# Fitting a nanobody to an acidic surface of a Maricaulis addiction module component

This site asks a binder to cover exposed hydrocarbon without stranding the charges around it. On the target, an addiction module component from Maricaulis, a largely helical surface mixes leucines with many carboxylates, an arginine and a histidine. Burying a leucine is generally favorable, but burying a carboxylate costs water that a polar partner must replace.

Target: MTKVDFEKALLDPAGTFDEPEDVVRNDALSREQKKEILERWQHDAEELVVASGEGMPGGGETQLRKVGKALDAV

Starting nanobody: QVQLVESGGGLVQAGGSLTLSCVASGRTSIILEMGWFRQAPGKEREFVAAIRRYPASTNYADSVKGRFTISRDDAKNTVYLQMNSLKPEETAVYYCAALTRRYLPLSLETADYWGQGTQVTVSS

Predicted complex (target, then binder):
């Protein structure tokens, strides 16, 4: 089993995992830990969507969809 | 929802020291930066210090550099402001603030949550 530094994963989900789905599939994480990580990731993605709507570039909509799907699976 | 509760304010003589605490509760996992602002009577609220969890960093207003130190205890969801060599002009209500956004720094405009404030009075 790959150990996961939960604090790093929580503070920087996109820098720790390739995809939101990888959080769901990680057996070293509890259900609560998975939820916290994905909620941080969702919050970050929402921030990028807002920034894009204000003229700043971002990829938040694709990430937001993937995070939402992952959250439903937890 | 995040709640912030300040403590540690009080009366201190000029040149003295005081430690402020801010305890965060609720959904604290989304907090990336916490800090302190202050508002003297009749003046605008101003930035004092901030500490960011990731990337780890601290930032201070020029007026307090070398005298104030901000620190964080992640296990307790608590941020501390150690204030040394206090001056009478630092009499103010000190407010804790928290930022949940990754792509913006903590400021008056960006803070997502505020505490109710704690009074610091520095007597001359």
């Amino acid at each position: 089993m790959t150990k996961v530094d939960f604090e790093k994963a929580l503070l920087d989900p996109a820098g720790t995992f390739d995809e939101p789905e990888d959080v769901v599939r990680n057996d070293a994480l509890s259900r609560e830990q998975k939820k916290e990580i994905l909620e941080r990731w969702q919050h970050d993605a929402e921030e990028l969507v807002v920034a894009s709507g204000e003229g700043m570039p971002g990829g938040g909509e694709t990430q937001l969809r993937k995070v939402g799907k992952a959250l439903d699976a937890v | 929802q995040v709640q912030l509760v300040e403590s540690g304010g009080g009366l201190v003589q000029a040149g003295g020291s005081l430690t402020l605490s801010c305890v965060a509760s609720g959904r604290t996992s989304i907090i990336l930066e916490m800090g302190w602002f202050r508002q003297a009577p009749g003046k605008e609220r101003e930035f004092v210090a901030a500490i960011r969890r990731y990337p780890a960093s601290t930032n201070y207003a020029d007026s307090v550099k070398g005298r104030f130190t901000i620190s964080r205890d992640d296990a307790k969801n608590t941020v501390y402001l150690q204030m040394n060599s206090l001056k009478p002009e630092e009499t103010a209500v000190y407010y804790c603030a928290a930022l949940t956004r990754r792509y913006l720094p903590l400021s008056l405009e960006t803070a997502d949550y505020w505490g109710q404030g704690t009074q610091v009075t520095v007597s001359s």

Numbering runs sequentially along each chain rather than following an antibody scheme. All structures are modeled, and every binding outcome is a prediction from the modeled interface, not a measurement.

At the start, the binder's CDR1 lies against target L10, E39 and R40, and CDR2 covers L11 and D12. CDR3 runs along R40, H43, D44, E47 and L48, reaching across to L11. Each variant is compared with the parent, the best design so far. All substitutions are in the binder.

## R102W and Y103F

R102W with Y103F in CDR3 is expected to weaken binding greatly, so the parent stays. The parent's R102 forms a salt bridge with target D44 and hydrogen bonds to the L11 backbone, while Y103 rests on target E47 and L48. The variant has no reliable pose, but tryptophan cannot supply that positive charge, a plausible liability.

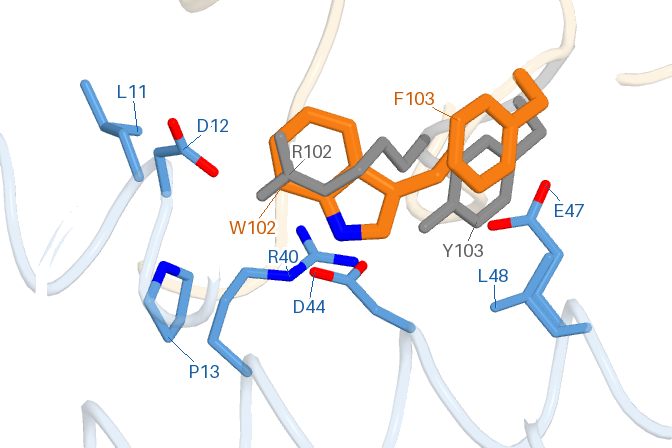
R102W and Y103F on the parent's pose near target L11, D44 and E47, with old side chains gray, new ones orange and target residues blue. These views use one predicted model apiece and draw its polar contacts as dashes; some don't hold up in repeat predictions, and the text doesn't count them.

## L32Q and R101Y

Here L32Q in CDR1 and R101Y in CDR3 sharply lower predicted binding, and neither is kept. L32 lay against target R40, and R101 against target E47. Making the first polar and the second neutral could spoil both contacts, though no dependable pose emerges to show it.

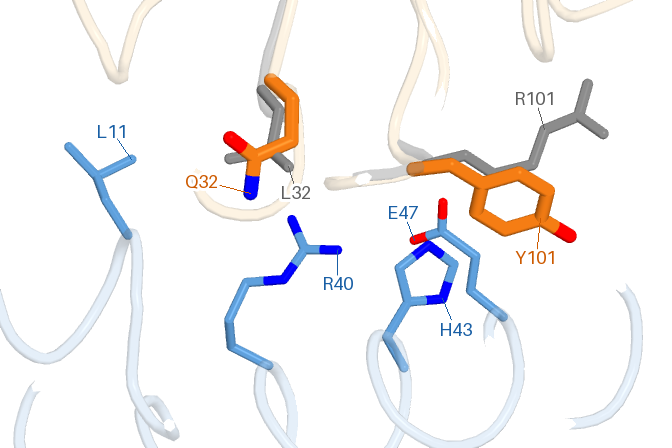
L32Q and R101Y with target L11, R40, H43 and E47.

## S29H and Y54F

S29H with Y54F is expected to raise affinity, and this variant becomes the parent. In CDR1, serine touched target L10, whereas histidine reaches E36 and E39 and hydrogen bonds to E39. In CDR2, F54 still covers target L11 and D12 but loses tyrosine's hydrogen bond to D12. Either substitution could supply the gain.

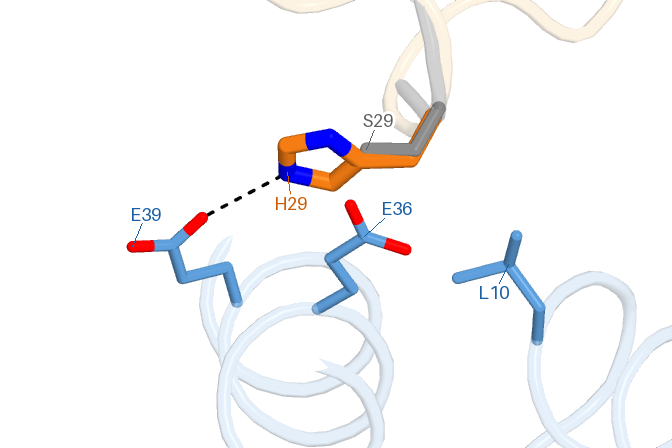
S29H with target L10, E36 and E39.

## R102K and Y103G

R102K with Y103G is expected to weaken binding severely, and the parent stands. Lysine keeps the links to target D44 and the L11 backbone, but both positions lose their hold on E47, and glycine leaves L48 uncovered. The pose shifts, and new salt bridges from binder R27 and R53 to target E46 and E36 apparently cannot compensate.

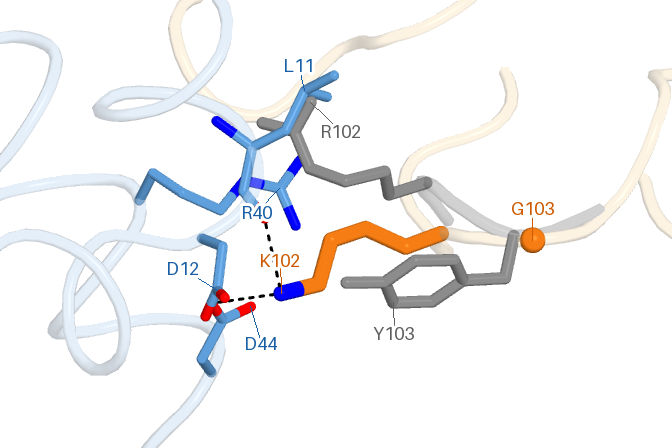
R102K and Y103G near target L11, D12, R40 and D44, with the old binder laid onto the new pose.

## I30F and Y103F

Here I30F and Y103F keep predicted binding about steady and are not adopted. F30 adds packing on target E39 and H43, although neighboring H29 loses its E36 contact and E39 hydrogen bond. F103 retains target E47 and L48 and also touches D44. The tyrosine hydroxyl thus looks dispensable, which casts suspicion on R102W in the earlier pair.

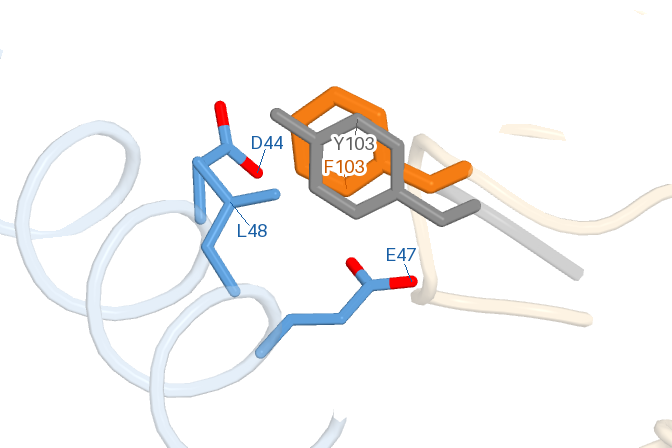
Y103F with target D44, E47 and L48.

## L32Y and F54Y

L32Y with F54Y is expected to lower affinity greatly, and both are dropped. No trustworthy pose shows what becomes of their contacts with target R40, L11 and D12. Since the starting design accommodates Y54, the bulkier residue at 32 is the likelier problem.

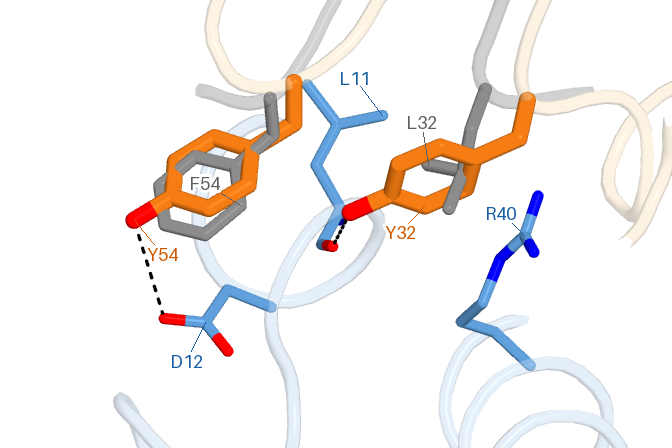
L32Y and F54Y with target L11, D12 and R40.

## H29Y and I30L

H29Y with I30L is expected to improve binding, giving a new parent. Y29 keeps histidine's contacts with target E36 and E39, including the hydrogen bond, and adds L10. L30 preserves the backbone hydrogen bond to target R40 and now packs against R40 and H43. Moving the branch point farther from the backbone may help leucine reach them.

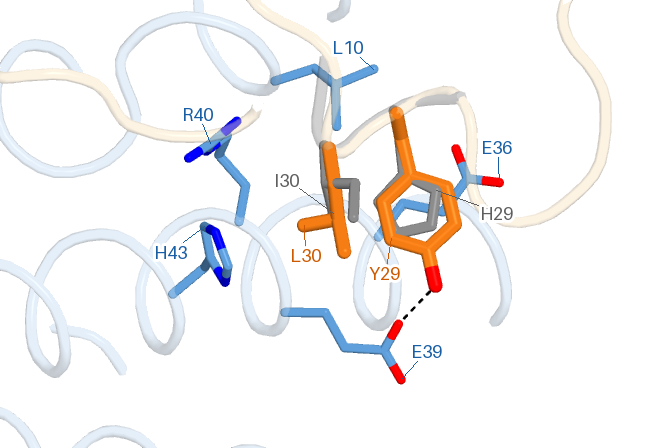
H29Y and I30L with target L10, E36, E39, R40 and H43.

## L30I and F54Y

Here L30I and F54Y lower predicted binding, so the parent is retained. Isoleucine gives up the packing on target R40 and H43, while tyrosine restores the hydrogen bond to target D12. That bond seems insufficient to offset the lost packing, and may bring no benefit itself.

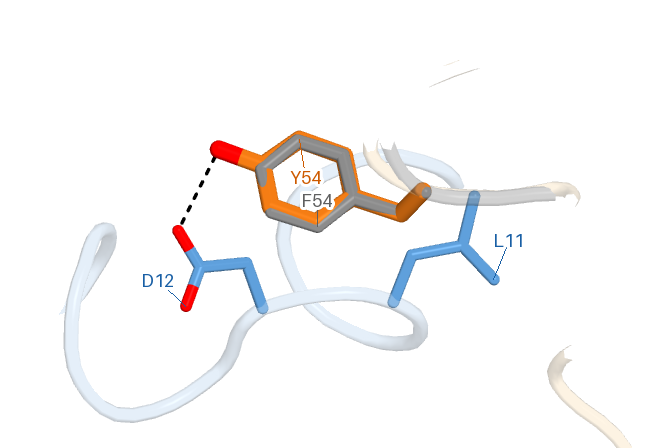
F54Y with target L11 and D12.

## L30V and R102I

L30V with R102I is expected to cut affinity sharply and is set aside. The model finds no convincing pose. Valine is probably too short for leucine's packing on target R40 and H43, and isoleucine cannot pair with target D44.

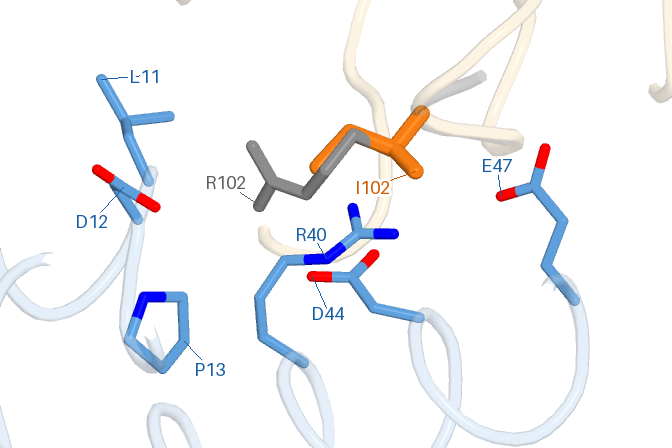
R102I on the parent's pose near target L11, R40, D44 and E47.

## R53K and L104P

R53K in CDR2 with L104P in CDR3 is expected to weaken binding, and the parent stays. Lysine lies on target L11 as arginine did, and position 104 only grazes target E47 either way. The contacts do not explain the loss, though proline might constrain CDR3 unfavorably.

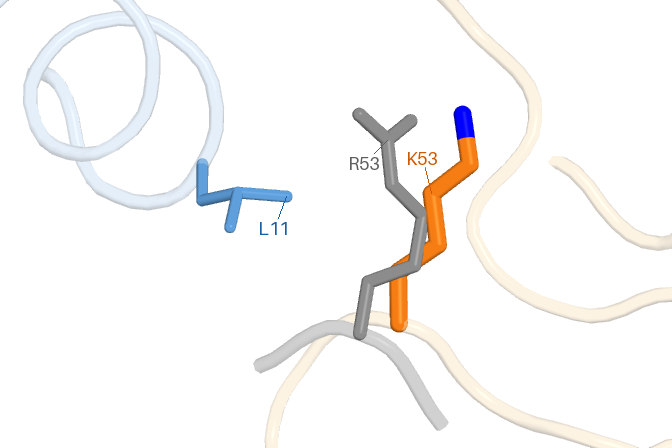
R53K with target L11.

## Y29G and L32Y

Here Y29G and L32Y markedly lower predicted binding and are not kept. Glycine abandons target L10, E36 and E39. Y32 does find room, touching target R40 and L11 and hydrogen bonding to the L11 backbone, and binder R102 gains a salt bridge to target D12. Losing the ring at 29 may outweigh these additions, or Y32 may carry its own cost.

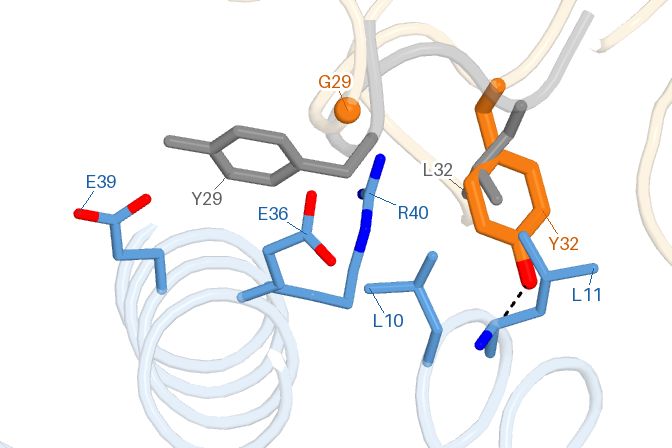
Y29G and L32Y with target L10, L11, E36, E39 and R40.

## Y29N and F54S

Y29N with F54S is expected to lower affinity, leaving the parent in place. N29 merely brushes target L10, E36 and E39, with no hydrogen bond, and S54 scarcely reaches target L11. Both small polar side chains appear to cover too little of the surface the rings occupied.

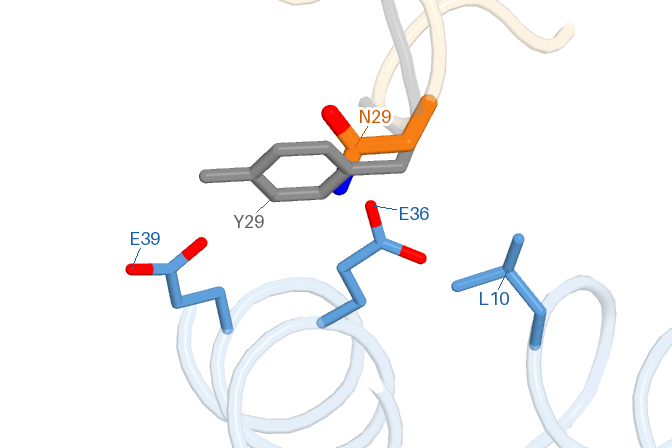
Y29N with target L10, E36 and E39.

## Y29F and R102Y

Y29F with R102Y is expected to weaken binding greatly, and neither is carried forward. There is no credible pose to inspect. Phenylalanine lacks a side-chain donor for target E39, and tyrosine lacks the charge for target D44, so both polar links are probably compromised.

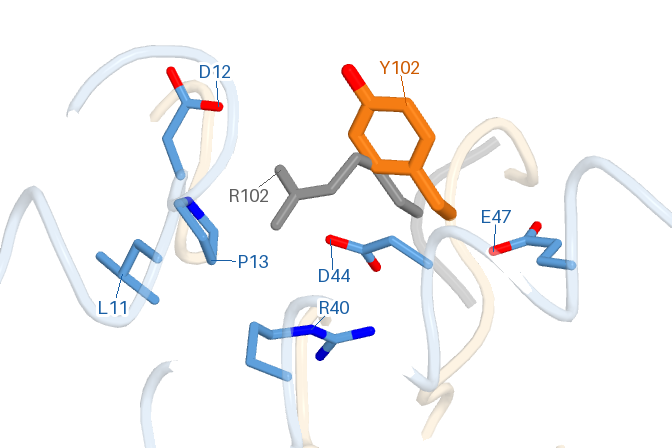
R102Y on the parent's pose near target L11, R40, D44 and E47.

## R27K and R53Q

Here R27K in CDR1 and R53Q leave predicted binding roughly level, and the parent is unchanged. K27 loses arginine's salt bridge to target E39, while Q53 still rests on target L11. Unless the substitutions offset each other, neither that bridge nor a charge at 53 matters much.

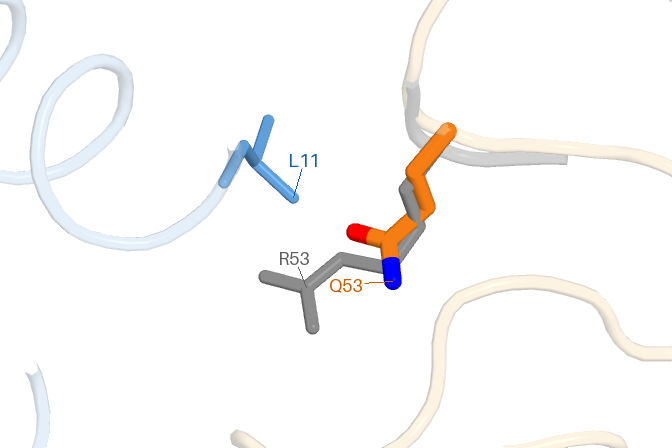
R53Q with target L11.

## L32M and R53Q

L32M with R53Q is expected to leave affinity about intact and is not adopted. Methionine, flexible and nonpolar, takes over leucine's contact with target R40, and glutamine again covers target L11. Binder framework D74 is no longer close to the like-charged target E7, without evident benefit.

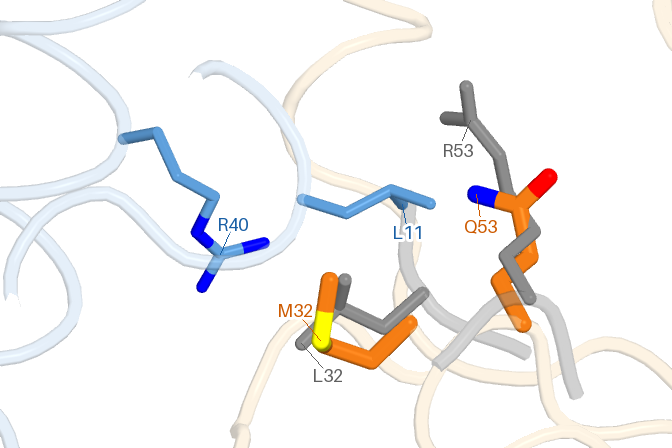
L32M and R53Q with target L11 and R40.

## Y29H and R53F

Y29H with R53F is expected to improve binding, and this variant becomes the parent. H29 packs less on target E39 but keeps that hydrogen bond and its contacts with L10 and E36. F53 replaces a charged side chain with a nonpolar ring on target L11. That better match may explain the gain, although neither substitution is tested alone.

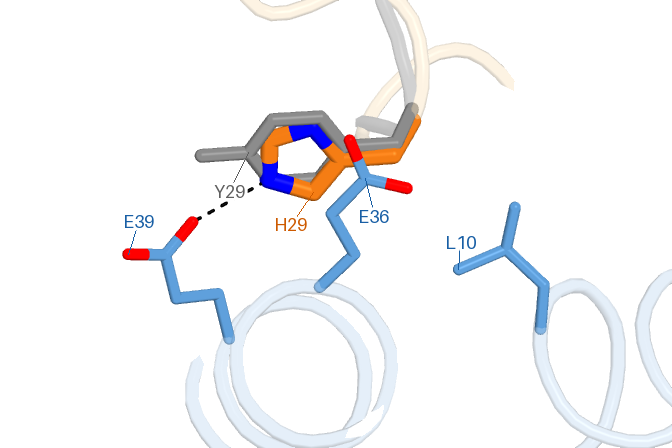
Y29H with target L10, E36 and E39.

## F54W and R101K

Here F54W and R101K hold predicted binding about steady, so the parent remains. Tryptophan covers target L11 and D12 and adds a hydrogen bond to D12, while lysine lies against target E47 as arginine did. Once more, a bond to D12 comes with no net gain.

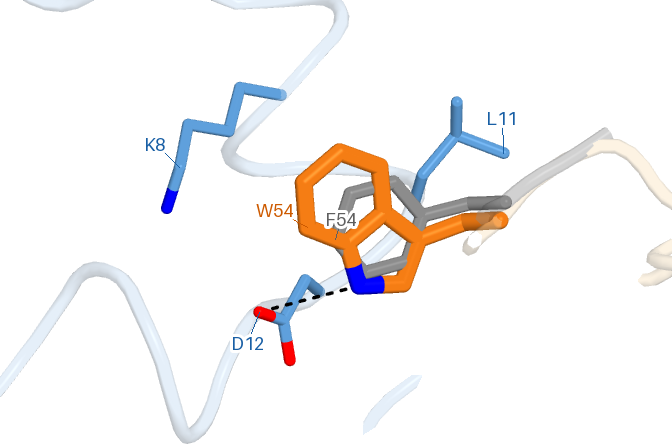
F54W with target K8, L11 and D12.

## What the target wants

The best design carries S29H, I30L, R53F and Y54F. It has a confidently modeled interface and is predicted to bind far better than the start.

Final nanobody: QVQLVESGGGLVQAGGSLTLSCVASGRTHLILEMGWFRQAPGKEREFVAAIRFFPASTNYADSVKGRFTISRDDAKNTVYLQMNSLKPEETAVYYCAALTRRYLPLSLETADYWGQGTQVTVSS

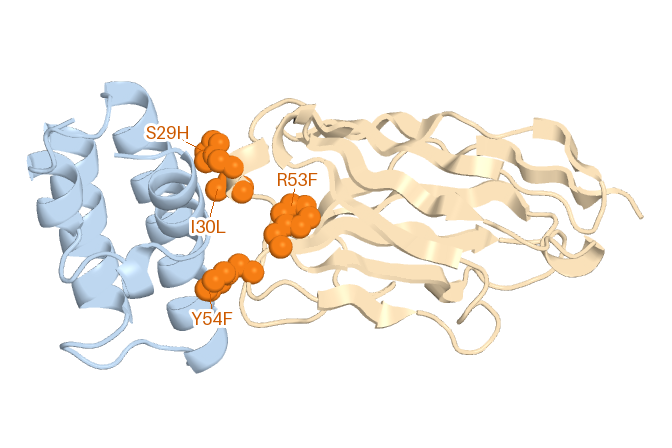
The final complex, with the target pale blue, the binder pale orange and side chains that differ from the start as orange spheres.

The predictions favor keeping CDR3 as it began. Binder T100 hydrogen bonds to target R40 and H43, position 101 suits a long basic residue against E47, and 103 suits an aromatic ring over E47 and L48. Arginine is the choice at 102, linking target D44 to the L11 backbone. Every variant replacing it fares far worse, though each also carries a second substitution.

In CDR1, the models favor a hydrogen-bonding ring at 29, histidine or tyrosine, for target E36 and E39. They prefer leucine at 30 against target H43, and leucine or methionine at 32 against R40. In CDR2, they favor nonpolar rings at 53 and 54 over target L11, with no apparent need for a hydrogen bond to D12.

They argue against small residues at 29, 54 and 103, shortening 30, tyrosine or glutamine at 32, and possibly proline at 104, all judged from paired substitutions. Despite its acidity, this surface appears to reward close coverage and one well-placed arginine more than additional salt bridges.